The starting design is a 94-residue helical minibinder that lays its second and third helices against a bacterial GatB/YqeY domain-containing protein. All structures and binding outcomes here come from computer prediction, not from measurement.

Target: MSLTQRIEQEYLAAYKAKQEIVLLTLRAVKTACKLKQVDLKRPLEDADVLAVLQKEAKQRQESIELFTAANRADLADKEAAELAVLKTFLPEAMSEEALRAVVDETIARLGVASVQDMSKVMQAIMAEHKGKVDGKALSALVKARLQP

Starting design: EDDEEEIEEIRELAEEFEELREFIEEDDDEDEESDLLRSDLRDQIEIGEFLLEIIEKEGEDARRRFLPLARRFLEKAKQLKVEIFEAREAERRR

The binder's second helix runs from the target's Glu20, Leu23 and Leu24 past Lys78 to a greasy patch at Phe67 and Leu75. Its third helix meets that patch too, along with the target's Leu66, Gln59 and Arg27. Each mutant is built from and compared with the best design so far, called the reference.

The first mutant changes leucine 36 to valine, aspartate 40 to glutamate and phenylalanine 50 to methionine. Leu36 lies against the target's Glu20, Leu23 and Leu24, Asp40 pairs with its Lys78, and Phe50 covers its Arg72 and Leu75. Predicted affinity goes down. No reliable pose emerges, and with several contacts reshaped together, none can be singled out.

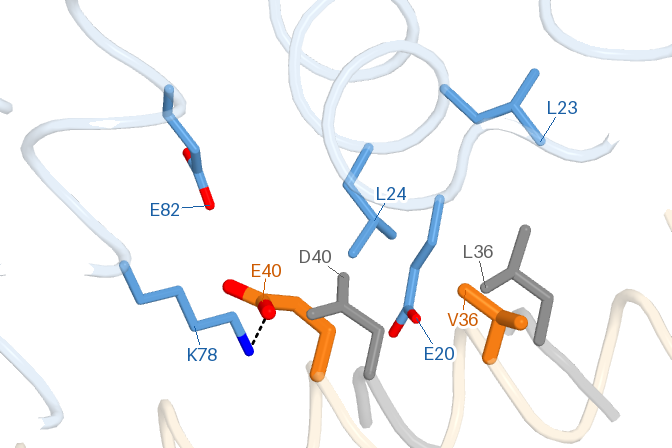
Leucine 36 to valine and aspartate 40 to glutamate near target Glu20, Leu23, Leu24 and Lys78, with old side chains gray, new ones orange and target residues blue. The close-ups each come from a single predicted structure, whose polar contacts are dashed; the text counts only contacts that most of the models share.

Next come leucine 36 to asparagine and phenylalanine 73 to glutamine, the latter at a ring resting on the target's Phe67. With both included, the binder is expected to fall far behind the reference. Its placement becomes uncertain, plausibly because polar amides replace hydrophobic packing on both helices.

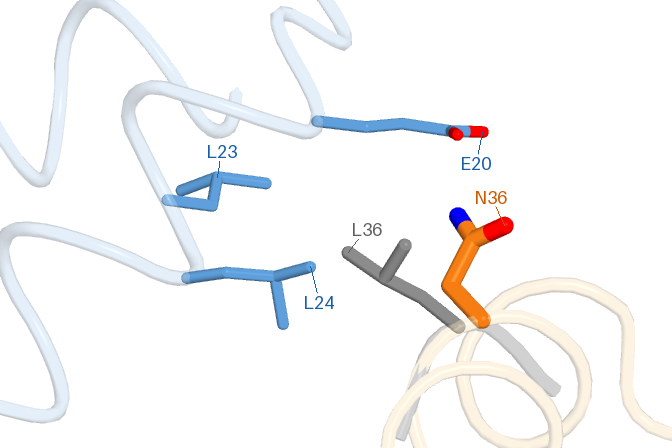
Leucine 36 to asparagine, overlaid on the earlier pose, beside target Glu20, Leu23 and Leu24.

Arginine 65 to leucine is paired with glutamate 83 to asparagine. Arg65 only grazes the target's Leu66, while Glu83 forms a salt bridge with its Arg27 and a hydrogen bond with Thr31. Binding is likely to be poorer. No dependable pose results; losing the charge opposite Arg27 is one possible cause.

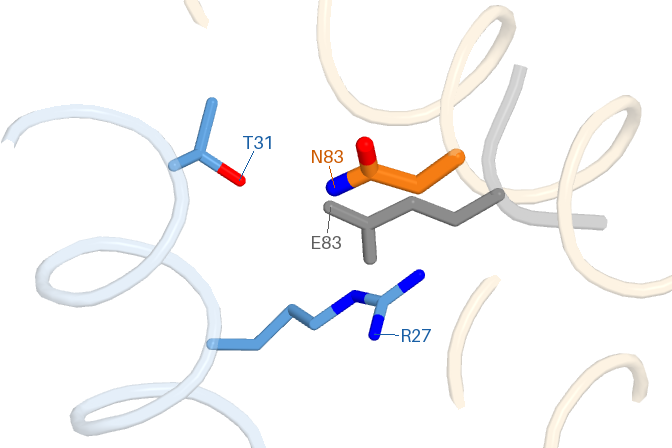
Glutamate 83 to asparagine, with target Arg27 and Thr31.

Phenylalanine 66 to tyrosine adds a hydroxyl to a ring that sits on the target's Leu66. The prediction marks this change as affinity-enhancing, and the mutant becomes the reference. Tyr66 keeps that contact and also reaches the target's Ala70, which suggests that the longer side chain covers this helix more fully.

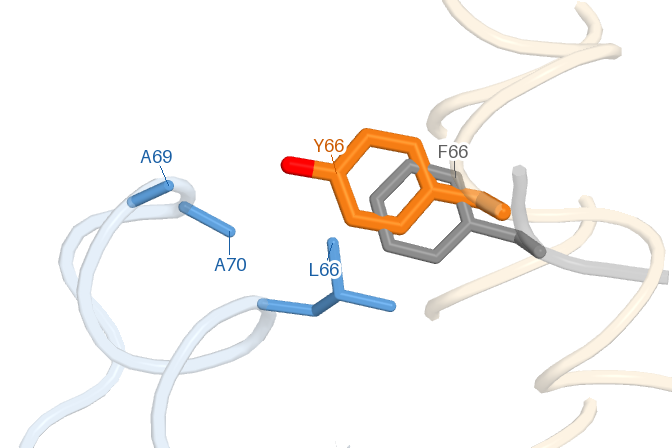
Phenylalanine 66 to tyrosine, with target Leu66, Ala69 and Ala70.

Arginine 65 to alanine trims the side chain that brushes the target's Leu66. Predicted affinity drops. Ala65 is just as peripheral, but farther away the binder's Leu36 leaves target Leu23 and its Asp40 loses Lys78, while its Glu32 pairs with Lys18. The local contacts do not explain this shift.

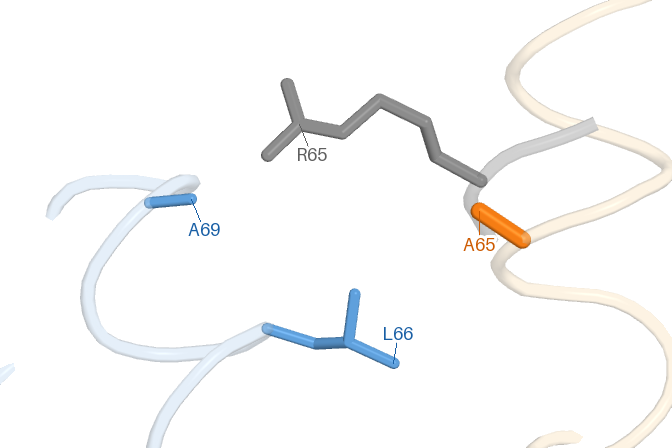
Arginine 65 to alanine, with target Leu66 and Ala69.

Tyrosine 66 to arginine replaces the ring spanning the target's Leu66 and Ala70. This binder is expected to underperform the reference. Arg66 touches only Leu66, and the binder's Phe73 slips off target Phe67. A flexible, charged chain probably covers this nonpolar surface less well than a ring.

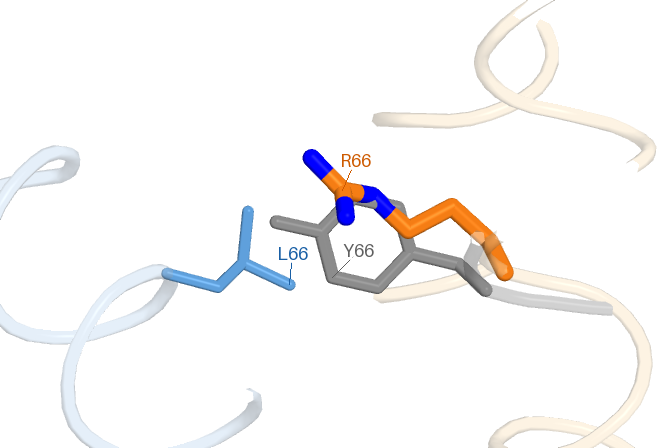
Tyrosine 66 to arginine beside target Leu66, with the old binder overlaid on the new pose.

Tyrosine 66 to histidine arrives with arginine 72 to leucine and glutamate 86 to lysine. Tyr66 covers the target's Leu66 and Ala70, Arg72 lies on its Gln59 and pairs with Glu62, and Glu86 has no lasting partner. Binding is likely to be much poorer. The pose is unresolved, and either the smaller ring or the lost arginine could contribute.

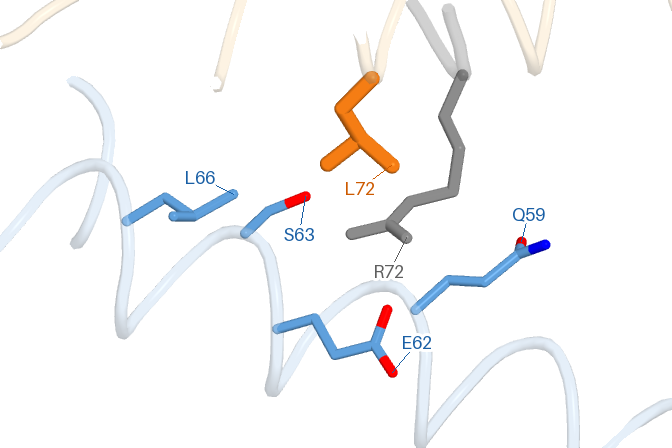
Arginine 72 to leucine, with target Gln59, Glu62, Ser63 and Leu66.

Aspartate 40 to tyrosine removes an acid that touches the target's Leu24 and pairs with Lys78. The change is predicted to reduce affinity. Tyr40 hydrogen-bonds to the target's Glu20 backbone and leans on Leu23 and Leu24, but the binder's Phe50 loses target Ala70. The bulky ring may nudge the helix out of place.

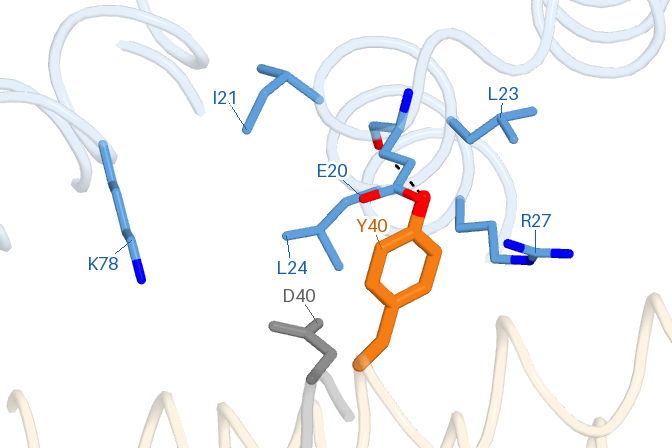
Aspartate 40 to tyrosine, with target Glu20, Leu23, Leu24 and Lys78.

Phenylalanine 73 to leucine alters the side chain facing the target's Phe67. Predicted affinity falls sharply, and no trustworthy pose remains. Leucine is still hydrophobic, so the position seems to need the reach and flat face of an aromatic ring.

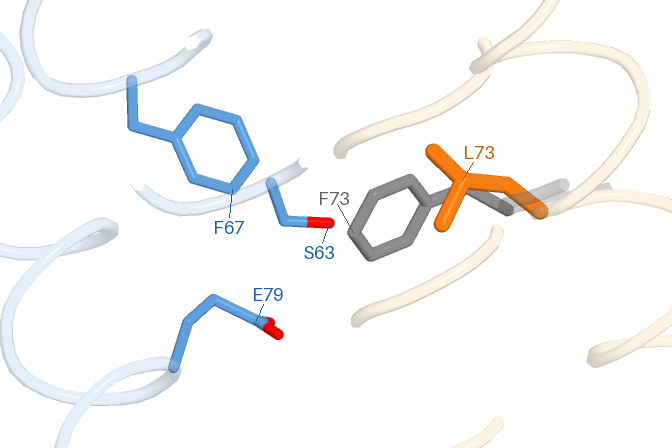
Phenylalanine 73 to leucine, with target Ser63, Phe67 and Glu79.

Leucine 36 to lysine and arginine 72 to phenylalanine alter the contacts with the target's Glu20, Leu23 and Leu24 and with its Gln59 and Glu62, respectively. The binder is expected to trail the reference badly, and it cannot be placed with confidence. Putting charge beside leucines and a hydrocarbon ring among polar groups could each be costly.

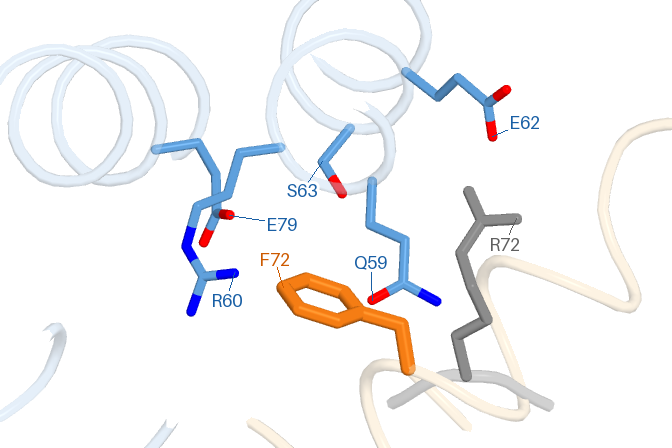
Arginine 72 to phenylalanine, with target Gln59, Arg60, Glu62, Ser63 and Glu79.

Leucine 69 to isoleucine reshapes a side chain nestled among the target's Ser63, Leu66 and Phe67. Binding is likely to be weaker. Ile69 retains only Leu66, and the binder's Phe73 loses target Phe67. Branching nearer the backbone apparently spoils the fit, even at the same size.

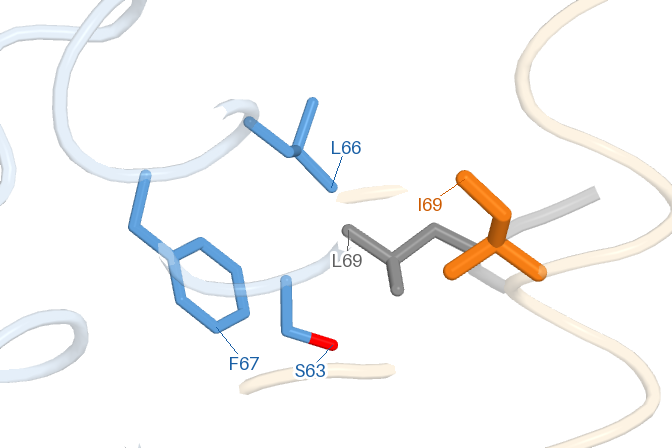
Leucine 69 to isoleucine, with target Ser63, Leu66 and Phe67.

Aspartate 40 to glutamine comes with isoleucine 47 to threonine. Asp40 pairs with the target's Lys78, and Ile47 rests on its Phe67 and Leu75. The pair is predicted to enhance affinity and is carried forward. Gln40 hydrogen-bonds to the target's Glu20 backbone and Arg27, while Thr47 keeps isoleucine's partners. The binder's Leu51 gains target Phe67, though its Leu36 leaves Leu23 and Leu24 and its Glu83 loses the bond to Thr31. The slim amide may suit this spot, but neither change is tested alone.

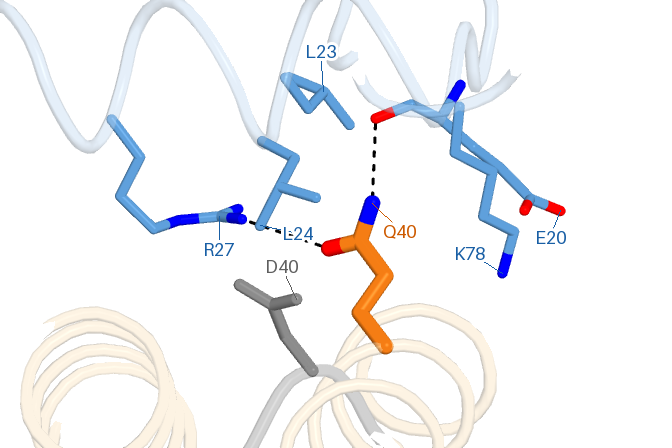
Aspartate 40 to glutamine, with target Glu20, Leu24, Arg27 and Lys78.

Alanine 62 to glycine removes a methyl group with no steady target contact. Predicted affinity stays about the same, so Ala62 is retained. Glycine makes no lasting contact either, consistent with a position outside the interface.

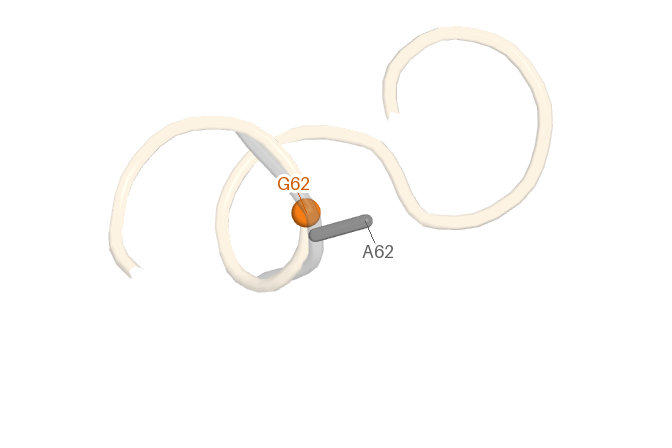
Alanine 62 to glycine, with no target residue close enough to draw.

Arginine 72 to tyrosine replaces a residue that now lies on the target's Gln59 near Arg60, hydrogen-bonds to Ser63 and pairs with Glu79. This binder is expected to do far worse than the reference. Tyr72 touches Gln59 and hydrogen-bonds to Arg60, while the binder's Phe50 trades target Ala70 for Phe67. Those contacts apparently cannot replace arginine's charge and flexible reach.

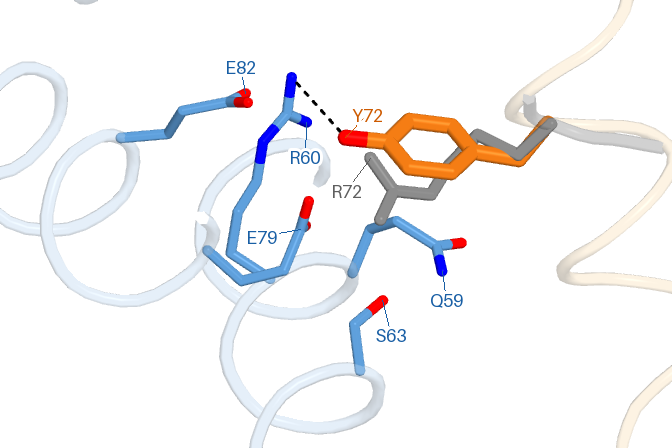
Arginine 72 to tyrosine, with target Gln59, Arg60, Ser63 and Glu79.

Another mutant combines glutamate 6 to leucine, arginine 65 to alanine and phenylalanine 73 to tyrosine. Glu6 has no steady target contact, Arg65 skims the target's Leu66, and Phe73 meets its Phe67. Binding is likely to be better, and all three changes enter the reference. Tyr73 keeps Phe67 and adds a hydrogen bond to the target's Glu79, while the binder's Gln79 reaches target Arg27. Leu6 and Ala65 gain nothing, and Ala65 alone was unfavorable earlier, so the hydroxyl is a plausible but unproven cause.

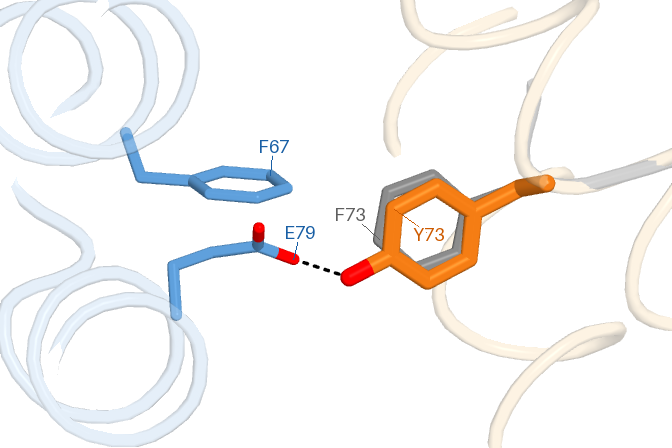
Phenylalanine 73 to tyrosine, with target Phe67 and Glu79.

Arginine 72 to isoleucine joins glutamate 83 to asparagine and arginine 94 to glutamine. Here Arg72 touches the target's Gln59, Glu83 bonds to its Tyr11 and Arg27, and Arg94 has no regular partner. The set is predicted to reduce affinity. Ile72 still meets Gln59, but Asn83 hardly reaches Arg27, and the binder's Lys76 and Gln79 lose target Leu24 and Arg27. The missing salt bridge may matter, though its effect is not isolated.

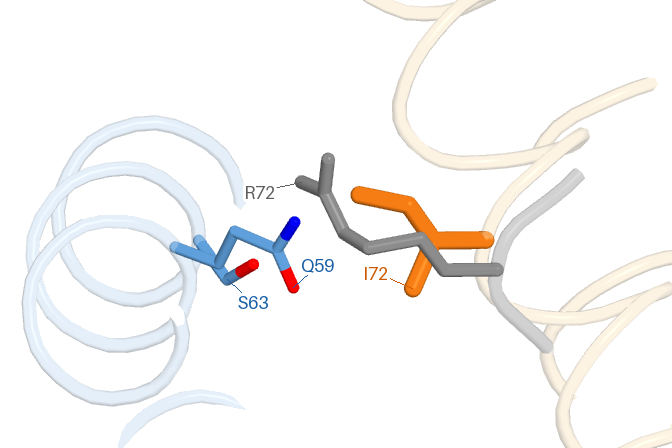
Arginine 72 to isoleucine, with target Gln59 and Ser63.

Threonine 47 to valine exchanges a hydroxyl for a methyl against the target's Phe67 and Leu75. Predicted affinity is essentially unchanged, and Thr47 stays. Valine keeps the same partners, suggesting that shape matters more here than the hydroxyl.

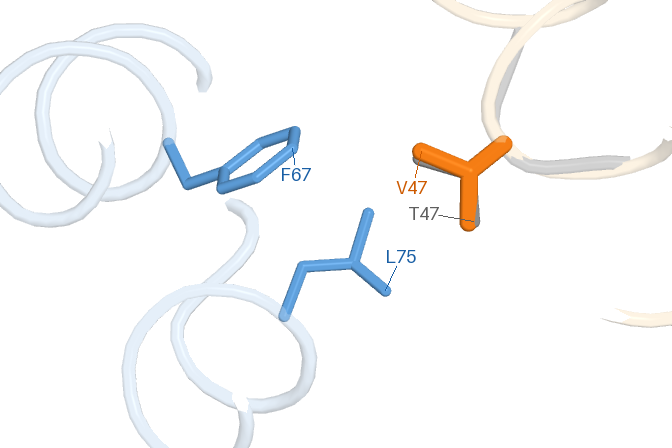
Threonine 47 to valine, with target Phe67 and Leu75.

The best design overall carries Leu6, Gln40, Thr47, Ala65, Tyr66 and Tyr73. It is predicted to bind far better than the start, with a confidently modelled interface.

Final design: EDDEELIEEIRELAEEFEELREFIEEDDDEDEESDLLRSQLRDQIETGEFLLEIIEKEGEDARRAYLPLARRYLEKAKQLKVEIFEAREAERRR

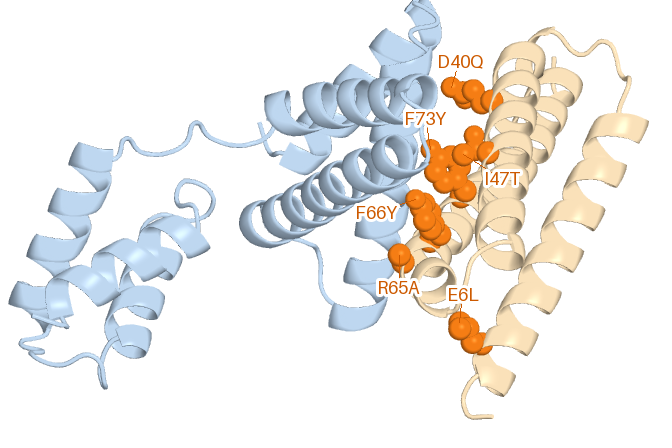
The final complex, with the target pale blue, the binder pale orange and side chains that differ from the start as orange spheres.

The predictions favor a binder that closely covers the target's Leu66, Phe67, Ala70 and Leu75. That means tyrosine at binder position 66, leucine at 69, an aromatic ring at 73 and threonine or valine at 47, supported by Phe50 and Leu51. Tyrosine at 73 can also reach the target's Glu79.

Around this core, they favor keeping the binder's Arg72 beside target Gln59. With less certainty, they favor Gln40 and Glu83 bonding to target Arg27, and Leu36 near target Glu20. The binder's Asp43 pairs with target Lys78 but is never varied. The changes to avoid are leucine at 73, isoleucine at 69, arginine at 66 and tyrosine at 40 or 72.